The target is an IclR family transcriptional regulator from Natrialbaceae, possibly a single domain of it. The site is a largely helical surface, bordered by loops, where acidic side chains lie among hydrophobic ones.

Target sequence: MGTDNEPRRIQSADRVCDILEHLRETESATVSEVADAVGLSPGTAHTYLSTLESRGFVRKHDDVYRLGLELLPYGDQVRLQNDLYRAATEEIHRLAHDSDACAHLMTEYDGRLLIFQESFGENAIGMDFHPRKRERPQSMLHCTAAGKAILAHMPDYRVAQIIETHGLASYTSSTVTDEAELAAELEQIRERGFALNDQEQMRGLRAVGAPIRYDGEHVVGAVSLSGGASNWSGERFRQELPEKVMRAANAIEVNLHSELSGTERPFV

Starting binder, a 116-residue nanobody: QLQLVESGGGLVQAGGSMRLSCAASGSISGRLMGWHRQAPGKQRELVAAISSAFIYYDDSVKGRFTISRDNTKNTVYLQMNSLKVEDTAVYYCARTNREKIGEYYWGQGTQVTVSS

This is the structural model for those sequences.
Amino acid sequence: MGTDNEPRRIQSADRVCDILEHLRETESATVSEVADAVGLSPGTAHTYLSTLESRGFVRKHDDVYRLGLELLPYGDQVRLQNDLYRAATEEIHRLAHDSDACAHLMTEYDGRLLIFQESFGENAIGMDFHPRKRERPQSMLHCTAAGKAILAHMPDYRVAQIIETHGLASYTSSTVTDEAELAAELEQIRERGFALNDQEQMRGLRAVGAPIRYDGEHVVGAVSLSGGASNWSGERFRQELPEKVMRAANAIEVNLHSELSGTERPFV
Amino acid sequence: QLQLVESGGGLVQAGGSMRLSCAASGSISGRLMGWHRQAPGKQRELVAAISSAFIYYDDSVKGRFTISRDNTKNTVYLQMNSLKVEDTAVYYCARTNREKIGEYYWGQGTQVTVSS
């Protein structure tokens, strides 16, 4: 018998998580929309939303609900307790200013990218390049420089699971949408030490990324630079900026090792 | 609804060989397919998996087991050579769930017993 011996679950806790997840994905929802999305009556959904509002986890405005401000100190604590974030903060700032570009510190969660830090050089313009919705190309691994740098250093079976679950959706004519083609690119990334995003995420956008590994083996995140394709051509895109990103990644790895002298594994 | 049906299990002596088959009711082209096993008293574990570009083996079976697929017959195979007593388990065919990493659609399983 293939019966799962799963731990017991608390249904009301699952419902809270479902509501928060829905609001994260849609940015806002009415009581009716929440009820439909999580399979509750409108009255029950209203009760959940009212409870969450009373604790600050959701906020009502003009008859719609959004995620609440109480989540900000939770998110701050998550960053502050994270060894990668602490090891990287100064290096990301330095990288952004030295390259005069948009620098990111990123990690992988559930097969998608999360941004720990964003920093801008003096003339960098990039807010339109990095929207944070889950279903947008910037959160996908296969079409981002940081994502490909991370994939290149994951176990092959994990990469295959991510591809099966999230797909290789096409966002531009340059997006890699074939599994064998991606596998070949990941091998090149492993050999040269950096990944390129040549307008694969969005036309007019180029990025370079390098993995951050603990103990020289386990990838814990990536650092990347992004900018407009018109300013990023030739040797700058294919050699100069990758060298800067790799140096930053190496410095972060050194910092990470130094900060973990009392333990063997980073908390990421 | 997808159905996965394993066949080919049975009793075999240590050092022997056996081939398992998994027939799928729908297309497996472009899908991540796998074989898992569950020995008595143990948790189910991944043995081998195959996608269009990747092939994976657990360290305990590398060099002895070969996973393959025939997309025209919607069938996945596990060729098991140099079998050991510790390979005794129920073997399950699996397909990864596209909605959630780590969830699977399972077949009914087929028993493999390796005798000394």

Residues are numbered sequentially along each chain, not by an antibody scheme. Every structure, gain and loss described here is a computational estimate rather than a measurement.

## Trial 1: Ser51 and Tyr56

Problem: Is predicted binding lower or higher after mutating Ser51 to Tyr and Tyr56 to Asn in the binder's CDR2?

Solution: Much lower. Originally, Ser51 hydrogen-bonds to target Glu179 and Tyr56 rests against target Tyr157. The variant has no reliable bound structure, and either mutation could be responsible. The starting binder remains the working design.

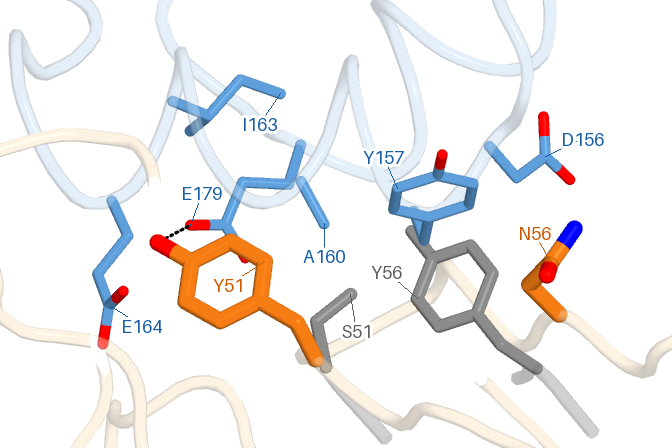
Ser51 to Tyr and Tyr56 to Asn near target Tyr157 and Glu179, with old side chains gray, new ones orange and target residues blue. Only one of the repeated predictions is pictured each time, with dashes for its possible hydrogen bonds; only those that persist from model to model count as bonds in the text.

## Trial 2: Tyr104

Problem: What is the predicted consequence of Tyr104 to Trp in CDR3?

Solution: Enhanced binding. Tyrosine's hydrogen bond to target Gln161 gives way to glancing contacts with target Gly2, Thr3 and Gln161. The benefit may be indirect, since binder Thr96 and Arg98 gain hydrogen bonds to target Glu164 and Thr165, respectively. Trp104 joins the working design.

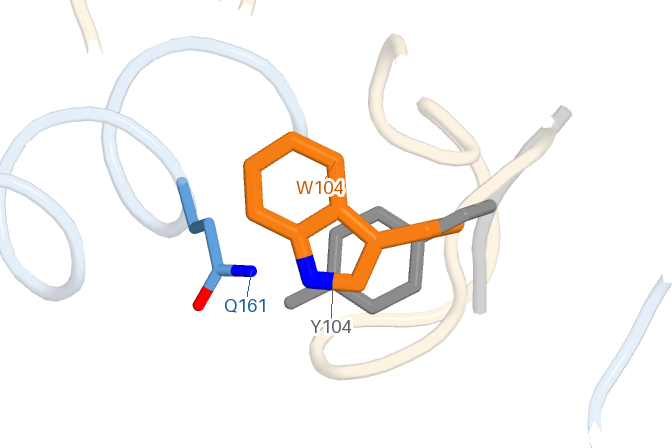
Tyr104 to Trp beside target Gln161, with the old binder overlaid on the new pose.

## Trial 3: Ala53 and Phe54

Problem: Do Ala53 to Arg and Phe54 to Val, in CDR2, undermine the working design's predicted binding?

Solution: Yes, severely. Ala53 sits against target Glu179 and Ala180, while Phe54 covers target Asp156, Val159, Ile163, Glu179 and Ala183. With both replaced, the binder cannot be placed with confidence.

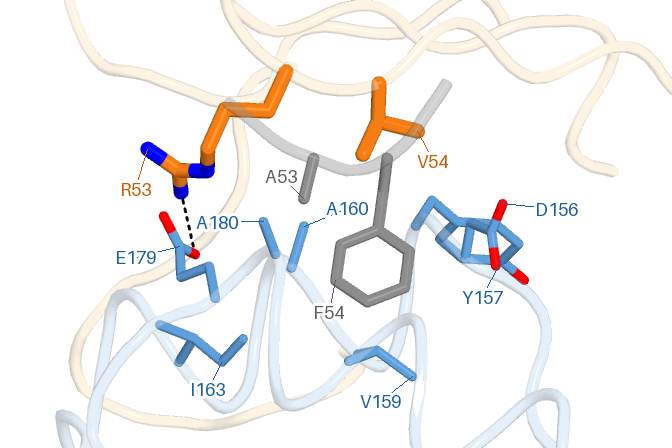
Ala53 to Arg and Phe54 to Val near target Val159, Glu179 and Ala180.

## Trial 4: Gly102

Problem: Is Gly102 to Arg, in CDR3, predicted to improve on the working design?

Solution: No, it is a large step backward. Glycine only grazes target Gln161, whereas arginine brings a positive charge near target Arg158, suggesting repulsion. Binder Arg98 also loses its backbone hydrogen bond with target Thr165.

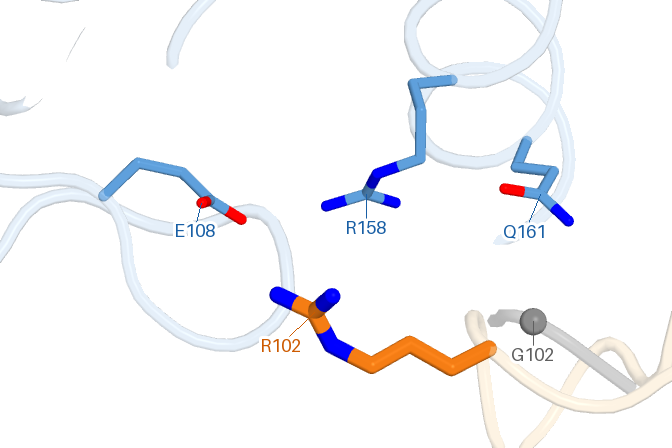
Gly102 to Arg with target Glu108, Arg158 and Gln161.

## Trial 5: Phe54

Problem: Is predicted binding lower or higher after Phe54 to Ser in CDR2?

Solution: Far lower, and no dependable complex emerges. Small, polar serine probably cannot replace the ring's hydrophobic packing against target Val159, Ile163 and Ala183.

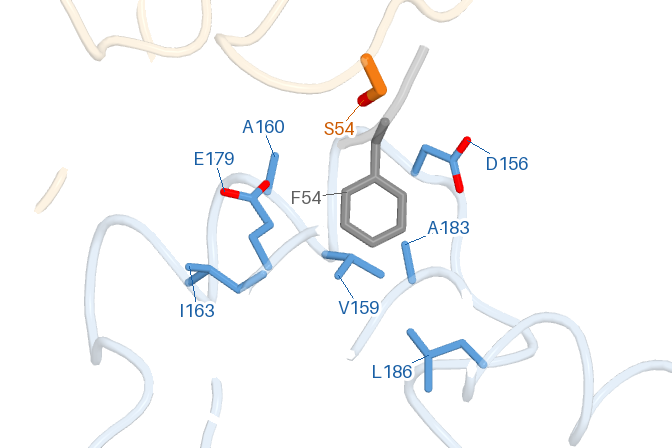
Phe54 to Ser facing target Val159, Ile163 and Ala183.

## Trial 6: Phe54

Problem: What does Phe54 to Asp mean for computed binding?

Solution: Greatly reduced binding, with the binder's placement uncertain. Aspartate removes the same ring and would put a negative charge near target Asp156 and Glu179, which likely repel it.

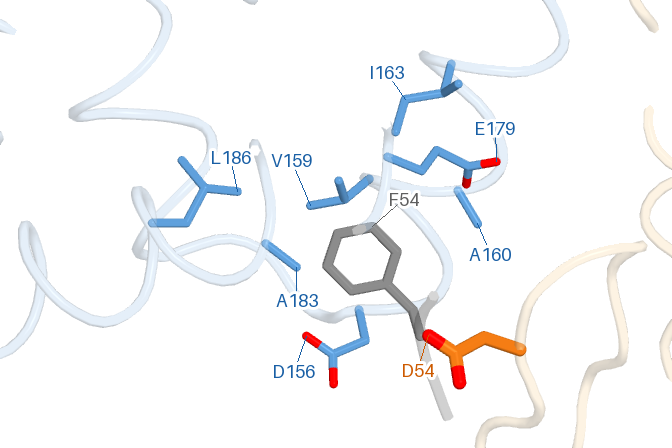
Phe54 to Asp near target Asp156, Val159 and Glu179.

## Trial 7: Arg31 and Arg98

Problem: Do Arg31 to Gly in CDR1 and Arg98 to Trp in CDR3 undermine predicted binding?

Solution: Yes, badly. In the working design, Arg31 merely brushes target Glu164, but Arg98 forms a salt bridge with it and a backbone hydrogen bond with target Thr165. The variant yields no trustworthy structure. Losing the salt bridge is a plausible cause, though neither mutation is tested alone.

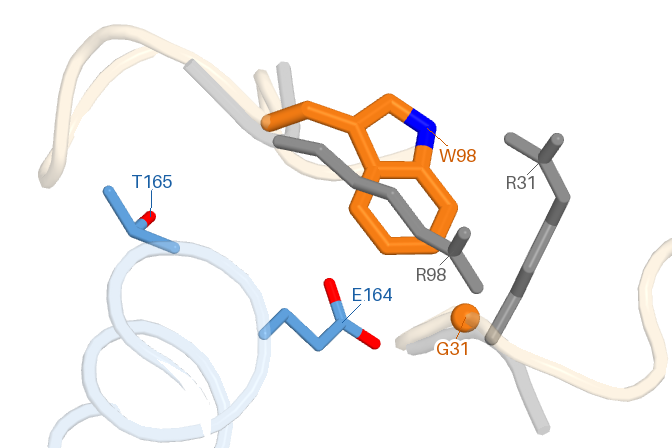
Arg31 to Gly and Arg98 to Trp beside target Glu164 and Thr165.

## Trial 8: Tyr56

Problem: Would you expect Tyr56 to Trp, in CDR2, to improve on the working design?

Solution: Yes, it is a predicted improvement. Tryptophan keeps tyrosine's contact with target Tyr157 and adds target Pro155, while binder Phe54 now reaches target Leu186. The broader indole probably suits these neighboring rings. Trp56 is carried forward.

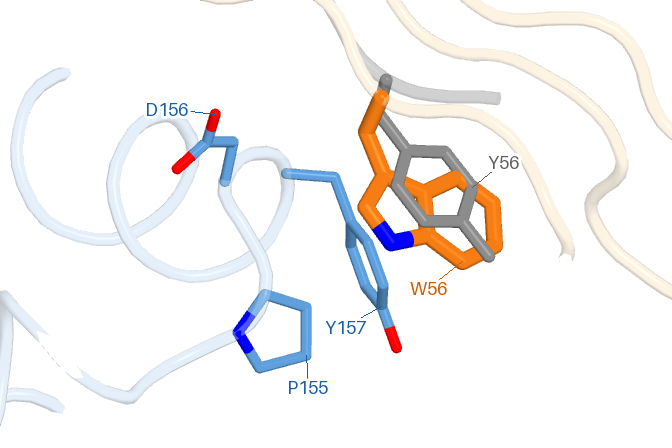
Tyr56 to Trp with target Pro155, Asp156 and Tyr157.

## Trial 9: Leu32 and Phe54

Problem: Is modelled binding lower or higher after Leu32 to Met in CDR1 and Phe54 to Ile in CDR2?

Solution: Much lower. Methionine keeps leucine's packing against target Ala160 and Gln161 and adds Tyr157, but loses the backbone hydrogen bond to target Glu164. Isoleucine lies against target Asp156, Tyr157 and Ala160, giving up Val159, Ile163, Glu179, Ala183 and Leu186. Binder Ser51 and Ser52 also lose their hydrogen bonds to target Glu179.

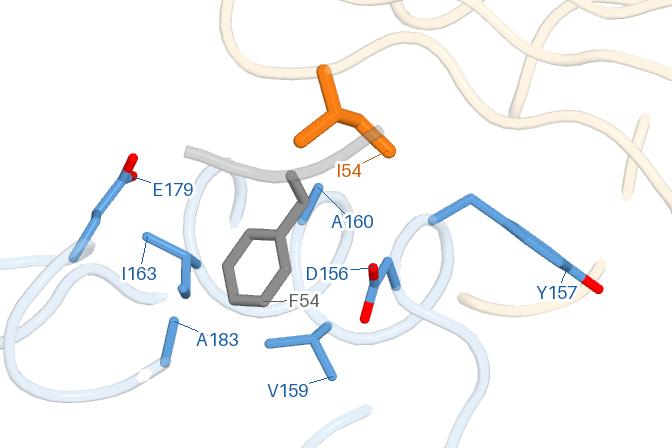
Phe54 to Ile near target Asp156, Tyr157 and Ala160.

## Trial 10: Phe54

Problem: What is the predicted consequence of Phe54 to Val on its own?

Solution: Reduced binding. Valine reaches only target Asp156 and Ala160, and both binder serines again release target Glu179. Valine and isoleucine branch right next to the backbone, a shape that may fit this patch poorly and unsettle CDR2.

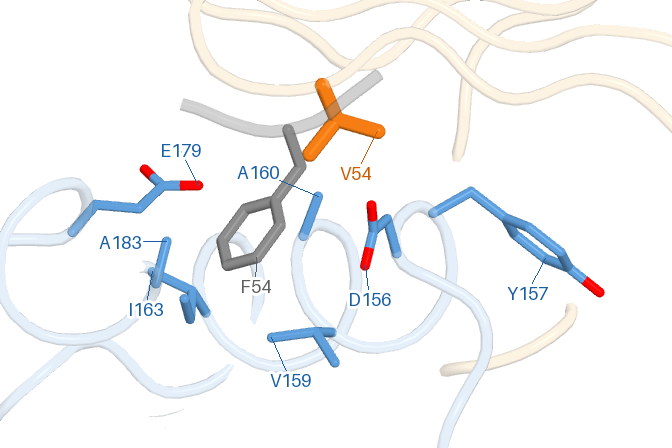
Phe54 to Val with target Asp156, Ala160 and Glu179.

## Trial 11: Ile101 and Gly102

Problem: Do Ile101 to Tyr and Gly102 to Tyr, in CDR3, undermine what the working design does well?

Solution: Yes, predicted binding falls sharply. Ile101 lies against target Ile162, Thr165 and His166. Tyr101 keeps only Thr165 of these, although it hydrogen-bonds to target Glu108 and the Gly111 backbone. Tyr102 makes little contact, and binder Phe54 loses target Ile163 and Leu186. The new polar contacts apparently do not repay the lost packing.

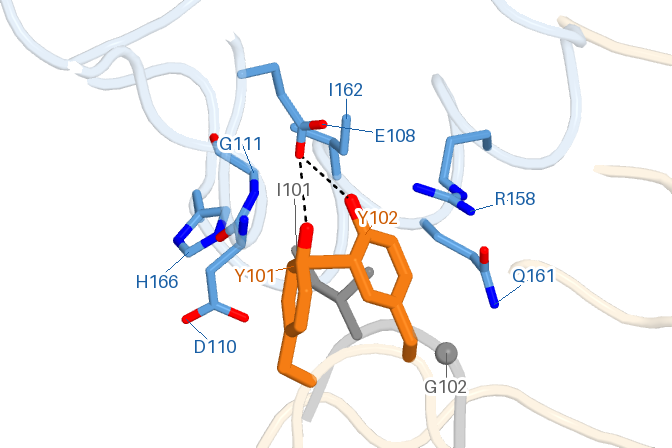
Ile101 to Tyr and Gly102 to Tyr near target Glu108, Gly111 and Ile162.

## Trial 12: Leu32

Problem: Is Leu32 to Tyr, in CDR1, predicted to be an improvement?

Solution: No, it is a major setback. Leucine nestles against target Ala160 and Gln161, with a backbone hydrogen bond to Glu164. Tyrosine may be too bulky so near the helix, but there is no reliable structure to confirm this.

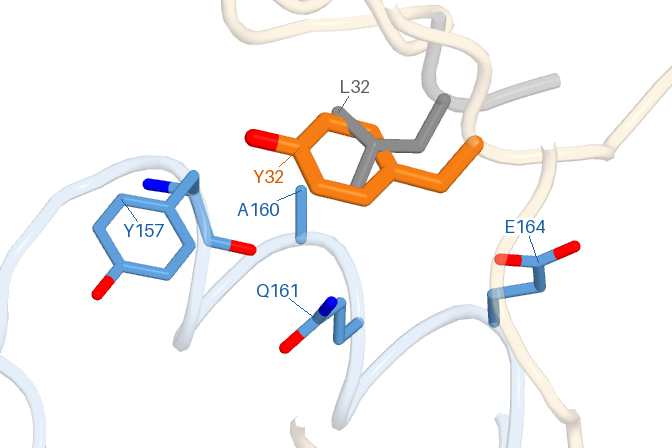
Leu32 to Tyr beside target Ala160, Gln161 and Glu164.

## Trial 13: Phe54 and Ile101

Problem: Is predicted binding lower or higher after Phe54 to Leu in CDR2 and Ile101 to Leu in CDR3?

Solution: Higher. Leu54 retains target Asp156, Val159, Glu179 and Ala183, trading Ile163 and Leu186 for Ala160. Like phenylalanine, it branches farther from the backbone, which may preserve the neighboring serines' hydrogen bonds. Leu101 retains target Ile162 and Thr165, trading His166 for Asp110, Arg158 and Gln161. Both enter the working design, and neither can take the credit alone.

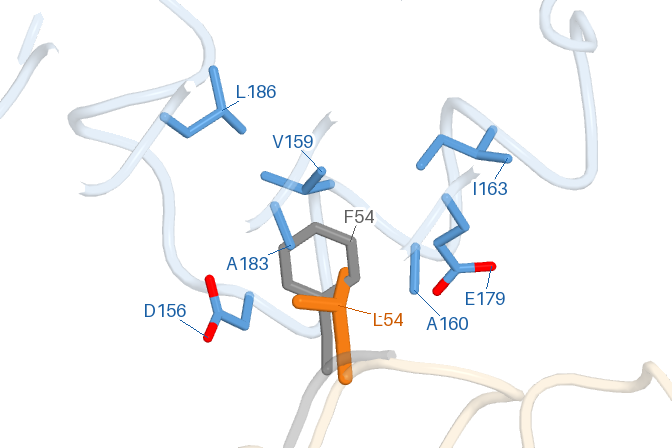
Phe54 to Leu facing target Val159, Ala160 and Ala183.

## Trial 14: Ala53

Problem: How would you summarise the predicted effect of Ala53 to Asn in CDR2?

Solution: Reduced binding. Asparagine gains a hydrogen bond to target Glu179 but loses alanine's contact with target Ala180. Binder Ser51 and Ser52 both lose their bonds to that glutamate, so the new partner seems to displace the old ones.

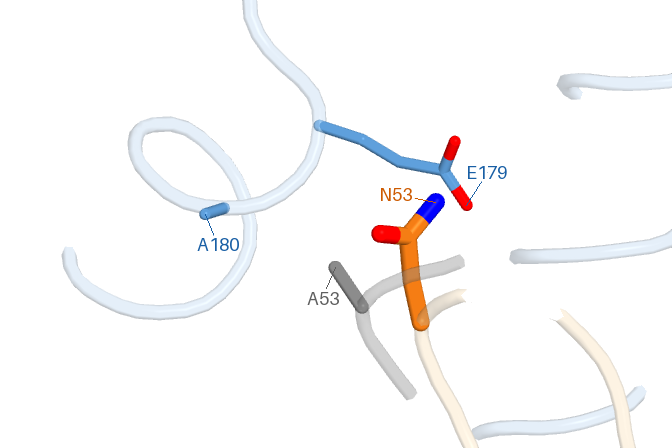
Ala53 to Asn beside target Glu179 and Ala180.

## Trial 15: Trp104

Problem: Does Trp104 to Val, in CDR3, undermine the working design's predicted binding?

Solution: Yes, greatly. Tryptophan lightly touches target Gly2, Thr3, Asp4 and Gln161, whereas valine makes no lasting contact. Binder Arg98, Lys100 and Tyr105 lose their links to target Thr165, Glu6 and Met1, respectively, suggesting that the large ring supports the shape of CDR3.

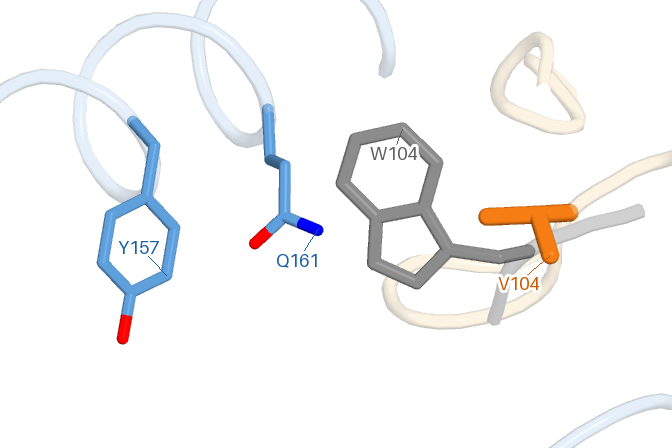
Trp104 to Val with target Tyr157 and Gln161.

## What this target wants

The best design overall comes from trial 13 and carries Phe54 to Leu, Tyr56 to Trp, Ile101 to Leu and Tyr104 to Trp. It is predicted to bind far better than the start, with a confidently modelled interface.

Final sequence: QLQLVESGGGLVQAGGSMRLSCAASGSISGRLMGWHRQAPGKQRELVAAISSALIWYDDSVKGRFTISRDNTKNTVYLQMNSLKVEDTAVYYCARTNREKLGEWYWGQGTQVTVSS

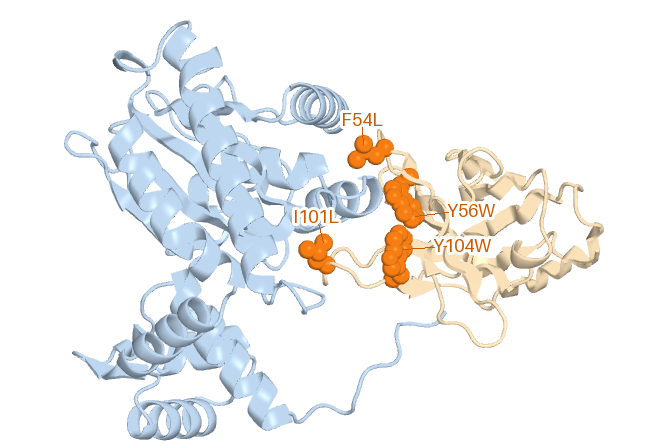
The whole final complex, with the target pale blue, the binder pale orange and side chains that differ from the start as orange spheres.

In CDR2, the predictions favor Ser51 and Ser52 as hydrogen-bond partners for target Glu179, with a small alanine at 53. They favor leucine or phenylalanine at 54 against target Val159 and Ala183, and tryptophan at 56 over target Pro155 and Tyr157.

Elsewhere on the binder, they favor Leu32 against target Ala160 and Gln161, arginines at 31 and 98 near target Glu164, an aliphatic residue at 101 against target Ile162 and Thr165, and tryptophan at 104.

The predictions argue against small polar, acidic or beta-branched residues at binder position 54, tyrosine at 32, arginine at 102, valine at 104, and mutations that cost the serines their hold on target Glu179.